Swaps in a minibinder against a bacterial cyclic nucleotide-binding domain-containing protein

Target, cyclic nucleotide-binding domain-containing protein (Bacteria): MSAQSTSEKLHEIRIVKKGETFIQQEKVCNTIGKLLEGVMRGFEYDADGSEVTTHFYQEGDIIVGSFIPNGKMTFTIEALEGCIISVANYQEVMAQVNKDQEITEVITREFQKLNQQLQSRLVSLLNLNSLQKYELFLQEYPSLINRIPNYYIANYLGITPTQLSRARKQLVSKEKKK

Binder, starting minibinder and first reference: SPPIPIPEGPDSDEYFVLALTVVRDKDESGVEPIVIRARESDFASEEDMMERVLEAAREILAQ

A model of the two together, with the target as the first chain:
Amino acid sequence: MSAQSTSEKLHEIRIVKKGETFIQQEKVCNTIGKLLEGVMRGFEYDADGSEVTTHFYQEGDIIVGSFIPNGKMTFTIEALEGCIISVANYQEVMAQVNKDQEITEVITREFQKLNQQLQSRLVSLLNLNSLQKYELFLQEYPSLINRIPNYYIANYLGITPTQLSRARKQLVSKEKKK
Amino acid sequence: SPPIPIPEGPDSDEYFVLALTVVRDKDESGVEPIVIRARESDFASEEDMMERVLEAAREILAQ
């Protein structure tokens, strides 16, 4: 993403190796990025010091560090695979919103998508059993099932690895009966 | 092809590979990421630039 004319655009691409941090919890972050290759997860520590996985990111996703200028991150984003991310300064991108209708439409669509995803996730955490949570995960992230270690999937769904294993077996049995 | 040189830290010299600049940046989060910088005008098209950027990035990831 660049604020300059097309022929003068300077693109910045950040390389994050598997297991490395893209954005650190409690640090100021003014970065907006587009994930070009790889898979990432967002997580934070709860009151007991345990990790809580809150987000997965895949190719095509927009990543916003903090929506607040000079705001601190409330979670960490780390690479689960080697990642290639096109990055820009969030405030610089937002300054172009009034000047470029295409940027405005993209940003609005991504915020609407994020809001819908958060609402769906809240309903899942409050109302769905382990099998239903896993089924919804497959619908939302069909390309990620073999790219994310099961521990992180279980953590994201708010279930134990044992519950996830059972849910996967139950789904296989359910699909064979069809 | 030869390995793409990766700077050891933010104070290291930047490297130029096939119209790409490879640096270690200092960002406000305290992470010192490897960054490829590319200017569209140095390439035949944006598509050509991105192909070359992705190739270099994948090689860095493999190192």

All structures and binding outcomes here are computed, not measured, and only experiments could confirm them.

The site on the target was built mainly from two strand stretches, L10 to V16 and L36 to E37, with C83 and I84 nearby. Loop residues, including S7 to K9 and T21 to N30, framed it. In the starting model, the binder met this surface with one strand and one helix. Binder strand residues I34, I36 and A38 made backbone hydrogen bonds with target I15, I13 and H11. On the helix, binder L54, A57 and L61 packed against a greasy patch that included target L36 and I84, while binder R58 formed a salt bridge with target E37. Each variant below was built on the reference of the moment, and a swap was carried forward only when the reference changed.

1. The first variant combined E40L, in a binder loop, with L61N, on the binder helix. Predicted binding was far weaker, and the reference stayed as it was. In the reference, E40 made a backbone hydrogen bond with target K9, and L61 packed on target I15, K17, G82 and I84. The variant gave no reliable pose, so its new contacts could not be read. Polar N61 probably suited that largely greasy contact less well than leucine, but the pair was not separated.

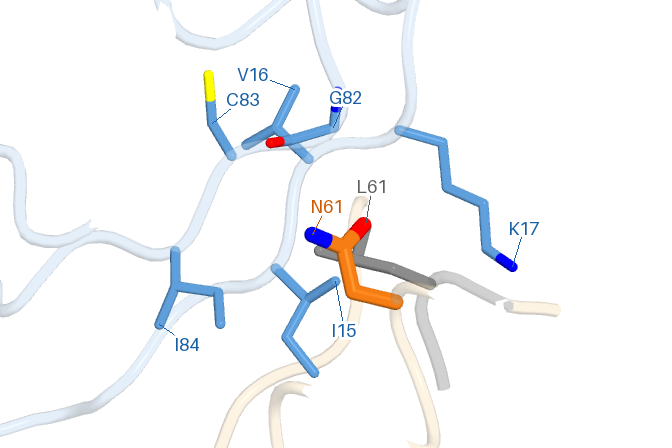
Close-up of L61N, with the old side chain gray, the new one orange and target residues blue, including I15, K17 and I84. The close-ups each come from a single predicted structure, whose polar contacts are dashed; the text counts only contacts that most of the models share.

2. Next came I34Y, on the binder strand, together with E40Y in the loop. Predicted affinity fell sharply, and the reference was kept. Y34 still packed on target I15 and kept the backbone hydrogen bond there, whereas Y40 lost the steady contact that E40 had made with K9. Elsewhere, binder D27 lost its salt bridge with target R14. That lost charge pairing may have contributed, though the contacts do not show which swap was responsible.

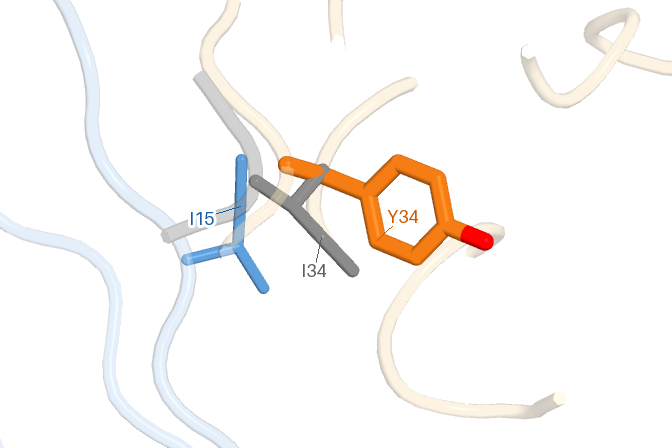
Close-up of I34Y beside target I15.

3. This variant carried R58Y and L61S, both on the binder helix. It was computed to be strongly unfavorable, leaving the reference unchanged. R58 had packed on target E37 and paired with its charge, and L61 had covered I15, K17, G82 and I84. No dependable pose emerged for the replacements. Tyrosine carries no positive charge to pair with E37, a likely cost, but L61S changed at the same time and the two effects cannot be divided.

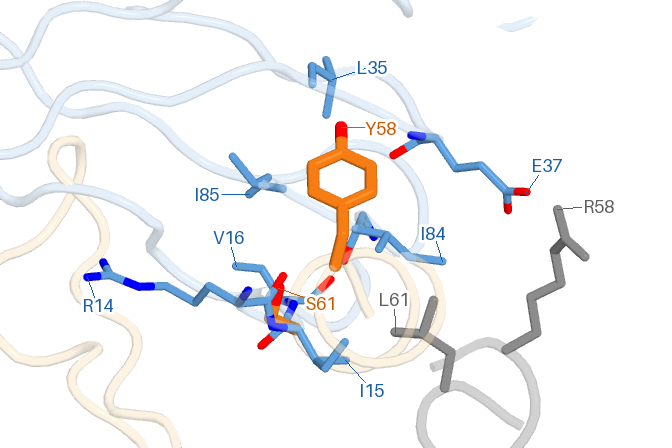
Close-up of R58Y and L61S laid onto the earlier design's pose, with target residues including E37, I15 and I84.

4. Four swaps were made together: E28F in a loop, P33E and I36L on the strand, and I60M on the helix. Predicted binding was much weaker, so none was carried forward. Some contacts looked sound: E33 formed a salt bridge with target R14, L36 kept its backbone hydrogen bond with I13 and its packing on I15, and M60 packed on I15. Against that, F28 lost the contact with target V28, D27 lost its salt bridge with R14, and S29 came away from K27. These changes do not fully explain so large a drop, nor do they single out a swap.

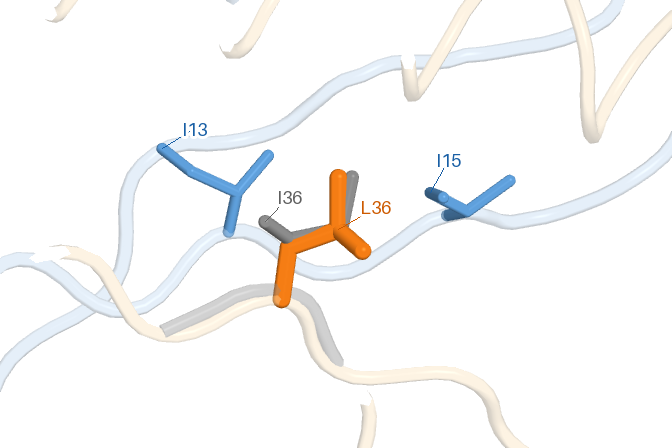
Close-up of I36L with target I13 and I15.

5. Here V31S, A38T and R39H, all on the strand, were joined by R58P on the helix. The combination was computed to be far less favorable than the reference, which stood. V31 had made only slight contact with target T21. A38 had a backbone hydrogen bond with H11, R39 reached the backbone of E8 with its side chain, and R58 paired with E37. The variant's own pose was too uncertain to interpret. Loss of the positive charge facing E37 is one plausible cause among several.

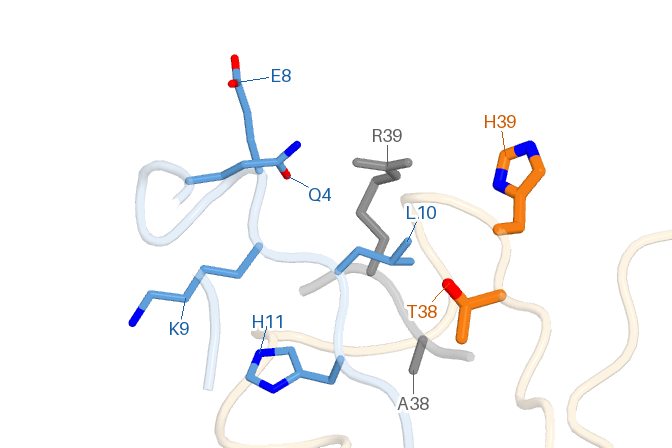
Close-up of A38T and R39H laid onto the earlier design's pose, with target residues including E8, L10 and H11.

6. A single swap, E46A, was made on the binder helix. Predicted affinity was essentially unchanged, and the reference was retained. E46 had touched target H11 only lightly, and A46 made no lasting contact. Binder R39 gained a salt bridge with target E8 and V31 packed on T21, while S29 lost its contact with K27. The small role of E46 in the modelled interface probably explains why removing its charge mattered so little.

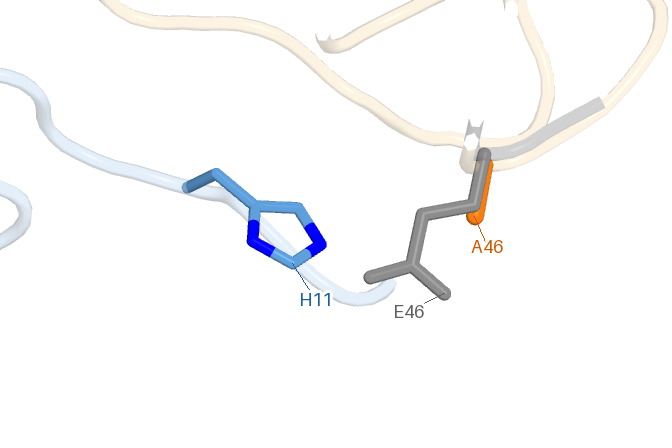
Close-up of E46A near target H11.

7. This variant brought together S29I in a loop, A38G on the strand, and M50F and L54P on the helix. Predicted binding dropped by a wide margin, and the reference remained. S29 had packed on target K27, A38 had bonded through its backbone to H11, M50 had lightly touched I13 and L36, and L54 had packed on L36 and I84. What replaced those contacts is unclear, because the model did not settle. Proline generally fits poorly within a helix, so L54P is a reasonable suspect, but not an isolated one.

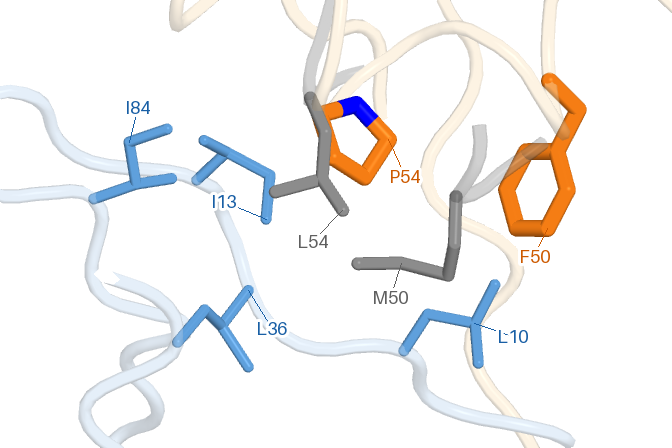
Close-up of M50F and L54P, with target I13, L36 and I84 among the residues shown.

8. D27N, on a binder strand, was combined with three helix swaps: L54R, A57R and R58L. The set was computed to be highly unfavorable, and nothing was adopted. The reference had D27 paired with target R14, L54 packed on L36 and I84, A57 packed on I84, and R58 paired with E37. The variant offered no trustworthy pose for comparison. Its swaps removed charges that faced opposite charges and put arginines where small or greasy side chains had met I84, a mismatch that may account for the fall.

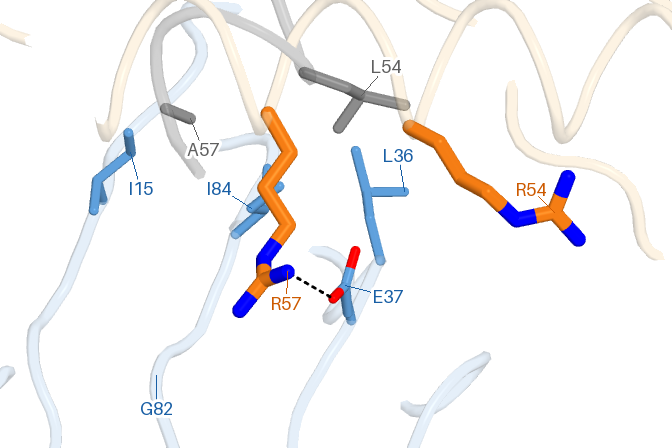
Close-up of L54R and A57R around target L36, E37 and I84.

9. Two strand residues became asparagine, I34N and A38N. Predicted affinity again fell heavily, with no change of reference. I34 had packed on target I15 and shared a backbone hydrogen bond with it; A38 had a backbone hydrogen bond with H11. Neither asparagine could be placed with confidence. A polar side chain is probably a poor substitute for isoleucine against I15, though A38N may have done as much harm.

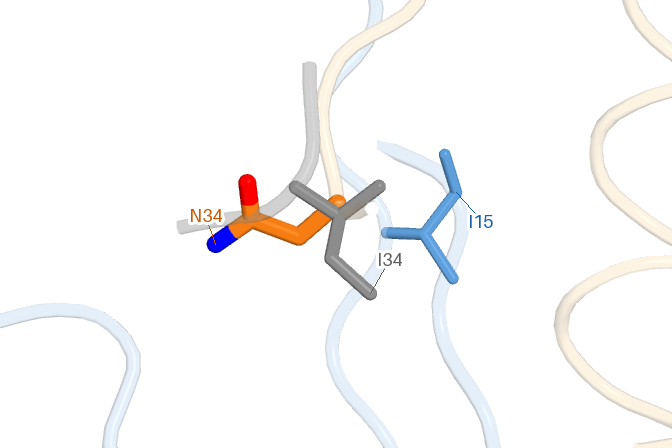
Close-up of I34N beside target I15.

10. E28L was tested alone in the binder loop. Predicted binding was about the same, and the reference did not move. Both E28 and L28 packed on target V28. That shared contact offers a likely reason for the even result: the charge of glutamate does not appear to be needed there.

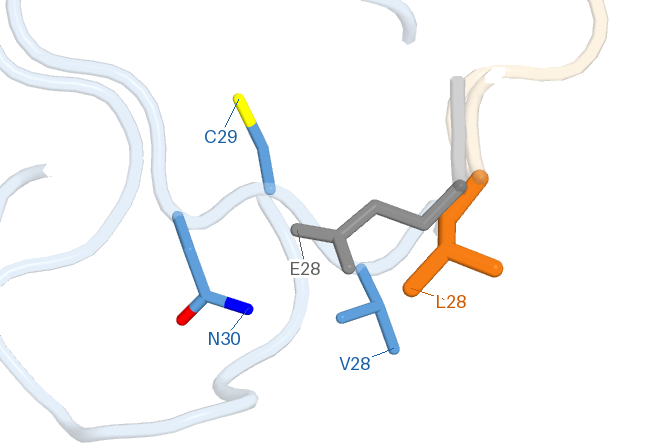
Close-up of E28L with target V28, C29 and N30.

11. A38H was also tested alone, on the binder strand. It was computed to be far weaker, and A38 was kept. Alanine had supported a backbone hydrogen bond with target H11, but with histidine the model no longer gave a firm pose. Histidine is much larger than alanine, and its bulk may be hard to accommodate beside the target strand. With no other swap present, the loss belongs to this one.

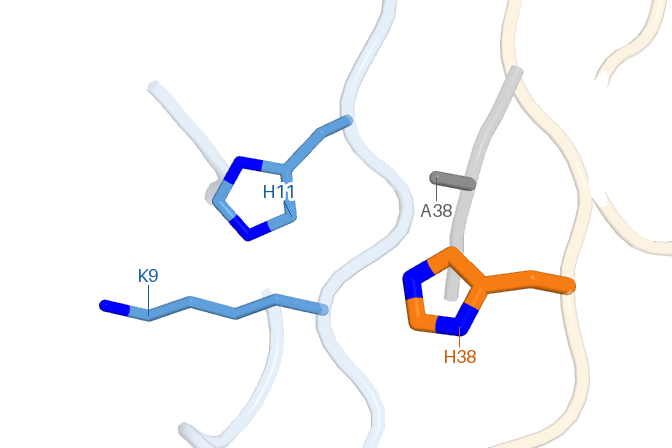
Close-up of A38H laid onto the earlier design's pose, with target K9 and H11.

12. P33H was a single swap on the same binder strand. Predicted affinity rose, and H33 became part of the reference. P33 had packed on target R14; H33 kept that contact and added packing on F22. An aromatic ring meeting the aromatic F22 is a plausible source of the gain.

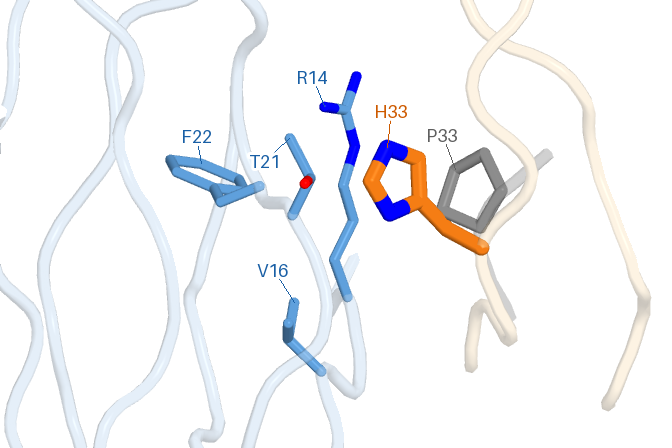
Close-up of P33H with target R14 and F22 among the residues shown.

13. On the new reference, V35A on the strand and E40D in the loop were combined with E46D and A57L on the helix. Predicted binding was far weaker, and H33 stayed in an otherwise unchanged reference. V35 had made slight contact with target E12, I13 and R14. E40 had bonded to K9 through its backbone and had both a hydrogen bond and packing with H11, while A57 had packed on I84. The variant's contacts could not be resolved. Shortening E40 while enlarging A57 may have disturbed the fit, but the test cannot rank the swaps.

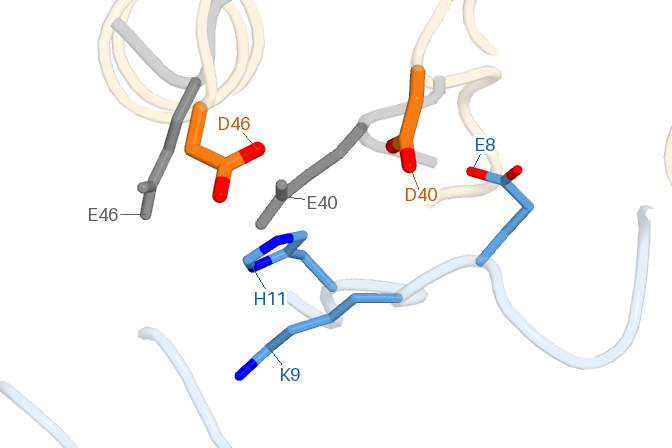
Close-up of E40D and E46D laid onto the earlier design's pose, with target E8, K9 and H11.

14. I36D, in the middle of the binder strand, was made alone. It was computed to be severely unfavorable, and I36 was retained. D36 kept the backbone hydrogen bond with target I13 but lost the packing on I15. Binder A57 and I60 gained packing on I15, yet this did not rescue the variant. A charged side chain is likely a poor match for this greasy spot.

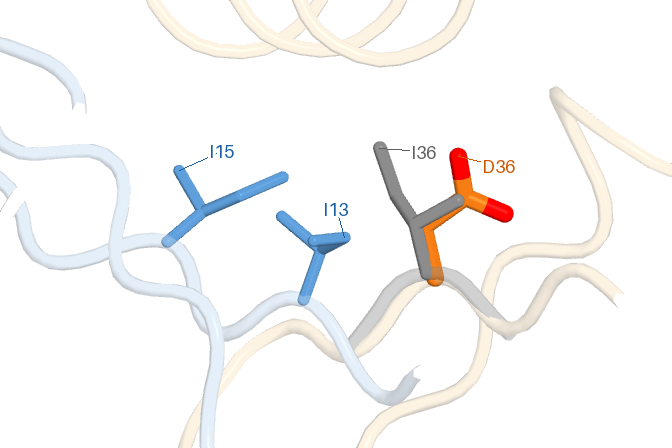
Close-up of I36D with target I13 and I15.

15. D25E, on a binder strand, was paired with A57G on the helix. The pair was computed to be favorable, and both swaps joined the reference. Residue 25 made no steady target contact before or after, and its negative charge was preserved. A57 had packed on target I84, while G57 touched I15 and I84 only lightly. Nearby, binder I60 gained packing on I15 and L61 gained packing on C83. Less bulk at position 57 may have helped its neighbors settle, but the contribution of D25E remains unknown.

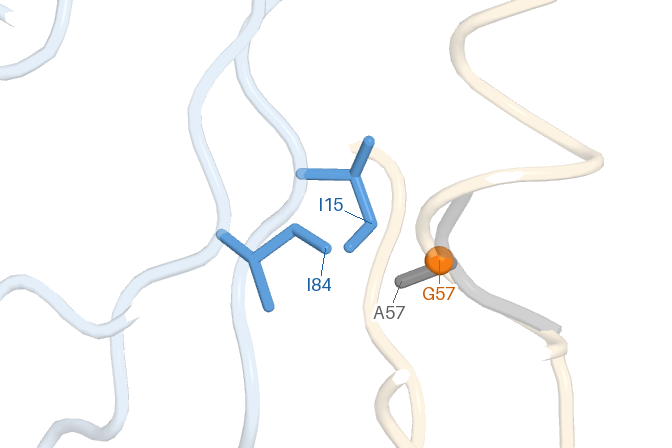
Close-up of A57G with target I15 and I84.

16. Four swaps arrived together: A19G in a loop, V23A on a strand, S29A in a loop and V31I on the strand. Predicted binding was stronger, and all four were carried forward. Positions 19 and 23 had no steady target contact in either version. A29 still packed on target K27, as S29 had. V31 had made only slight contact with T21, F22 and Q24, whereas I31 packed on I23 and Q24. The larger greasy side chain at 31 may explain part of the gain, although the swaps were not tested apart.

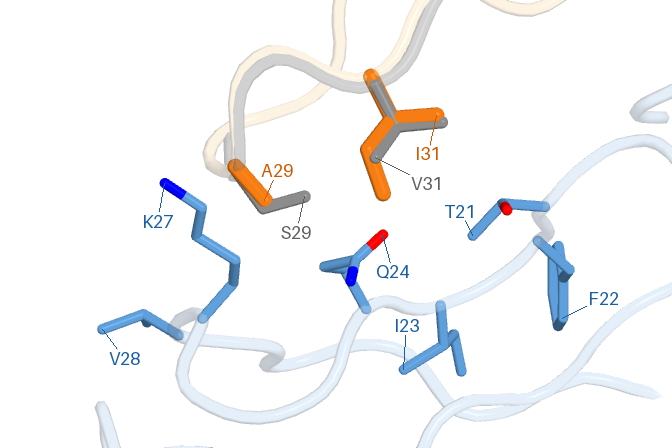
Close-up of S29A and V31I, with target I23, Q24 and K27 among the residues shown.

17. E40M was made alone in the binder loop. Predicted affinity fell, plainly but less drastically than in the heaviest losses, and E40 was kept. E40 had a backbone hydrogen bond with target K9, plus a hydrogen bond and packing with H11. M40 kept only light contact with T6, S7, K9 and H11. Replacing a charged, polar side chain with a greasy one probably weakened the fit beside H11; new packing of binder R37 on E12 did not make up for it.

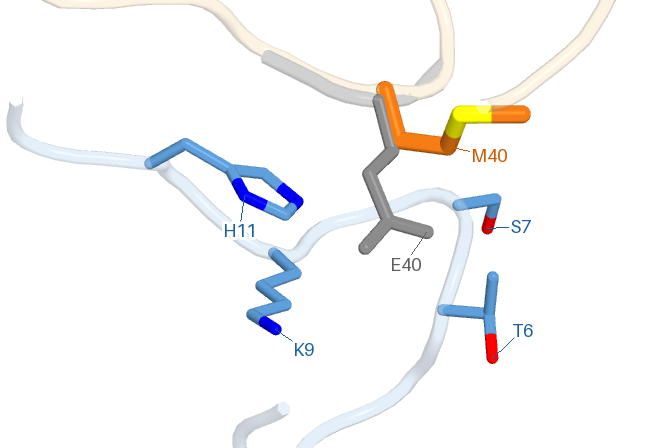
Close-up of E40M with target T6, S7, K9 and H11.

The best design was therefore the reference set by variant 16. It carries A19G, V23A, D25E, S29A, V31I, P33H and A57G, and its predicted binding is far stronger than that of the starting design.

Binder, best design: SPPIPIPEGPDSDEYFVLGLTVAREKDEAGIEHIVIRARESDFASEEDMMERVLEAGREILAQ

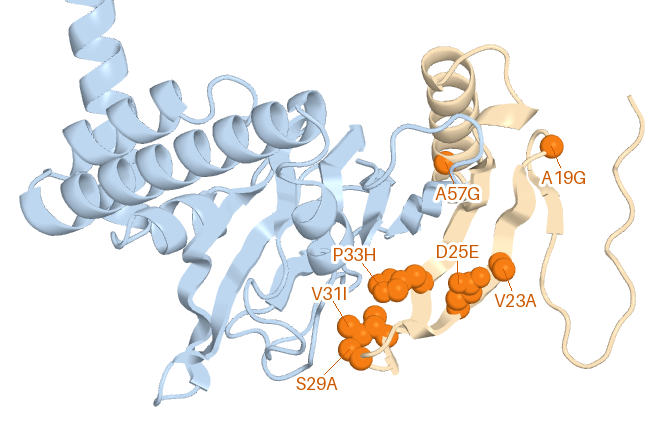
The whole final complex, with the target pale blue, the binder pale orange and the side chains that differ from the start as orange spheres.

What this target wants from a binder, as far as the predictions favor anything, is a strand that pairs with target H11 to I15 and a helix that covers the greasy surface around L36 and I84. On the strand, binder position 36 should stay greasy: I36D failed alone despite keeping its backbone bond. Isoleucine at 34 also looks worth keeping, although its replacements were tested only in company. Position 38 favors alanine. Histidine failed there alone, and threonine, glycine and asparagine appeared only in losing combinations.

At the strand's edge, histidine at 33 is the clearest gain, with packing on target R14 and F22. Isoleucine at 31 is a promising companion beside I23 and Q24, but its benefit was not isolated. Glutamate at 40 is favored next to K9 and H11, since methionine alone weakened the prediction. Positions 28 and 46 look more forgiving: E28L and E46A each made little difference.

On the helix, the predictions favor greasy leucines at 54 and 61, a positive charge at 58 facing target E37, and little bulk at 57. Every one of these helix lessons rests on combined swaps, so they are guides rather than settled rules. The things to avoid are a charge at 36, a bulky side chain at 38 and, more tentatively, polar replacements at 61, proline or arginine at 54, and the loss of the charge at 58. A preserved backbone hydrogen bond is not enough by itself; the side chain beside it must suit the target too.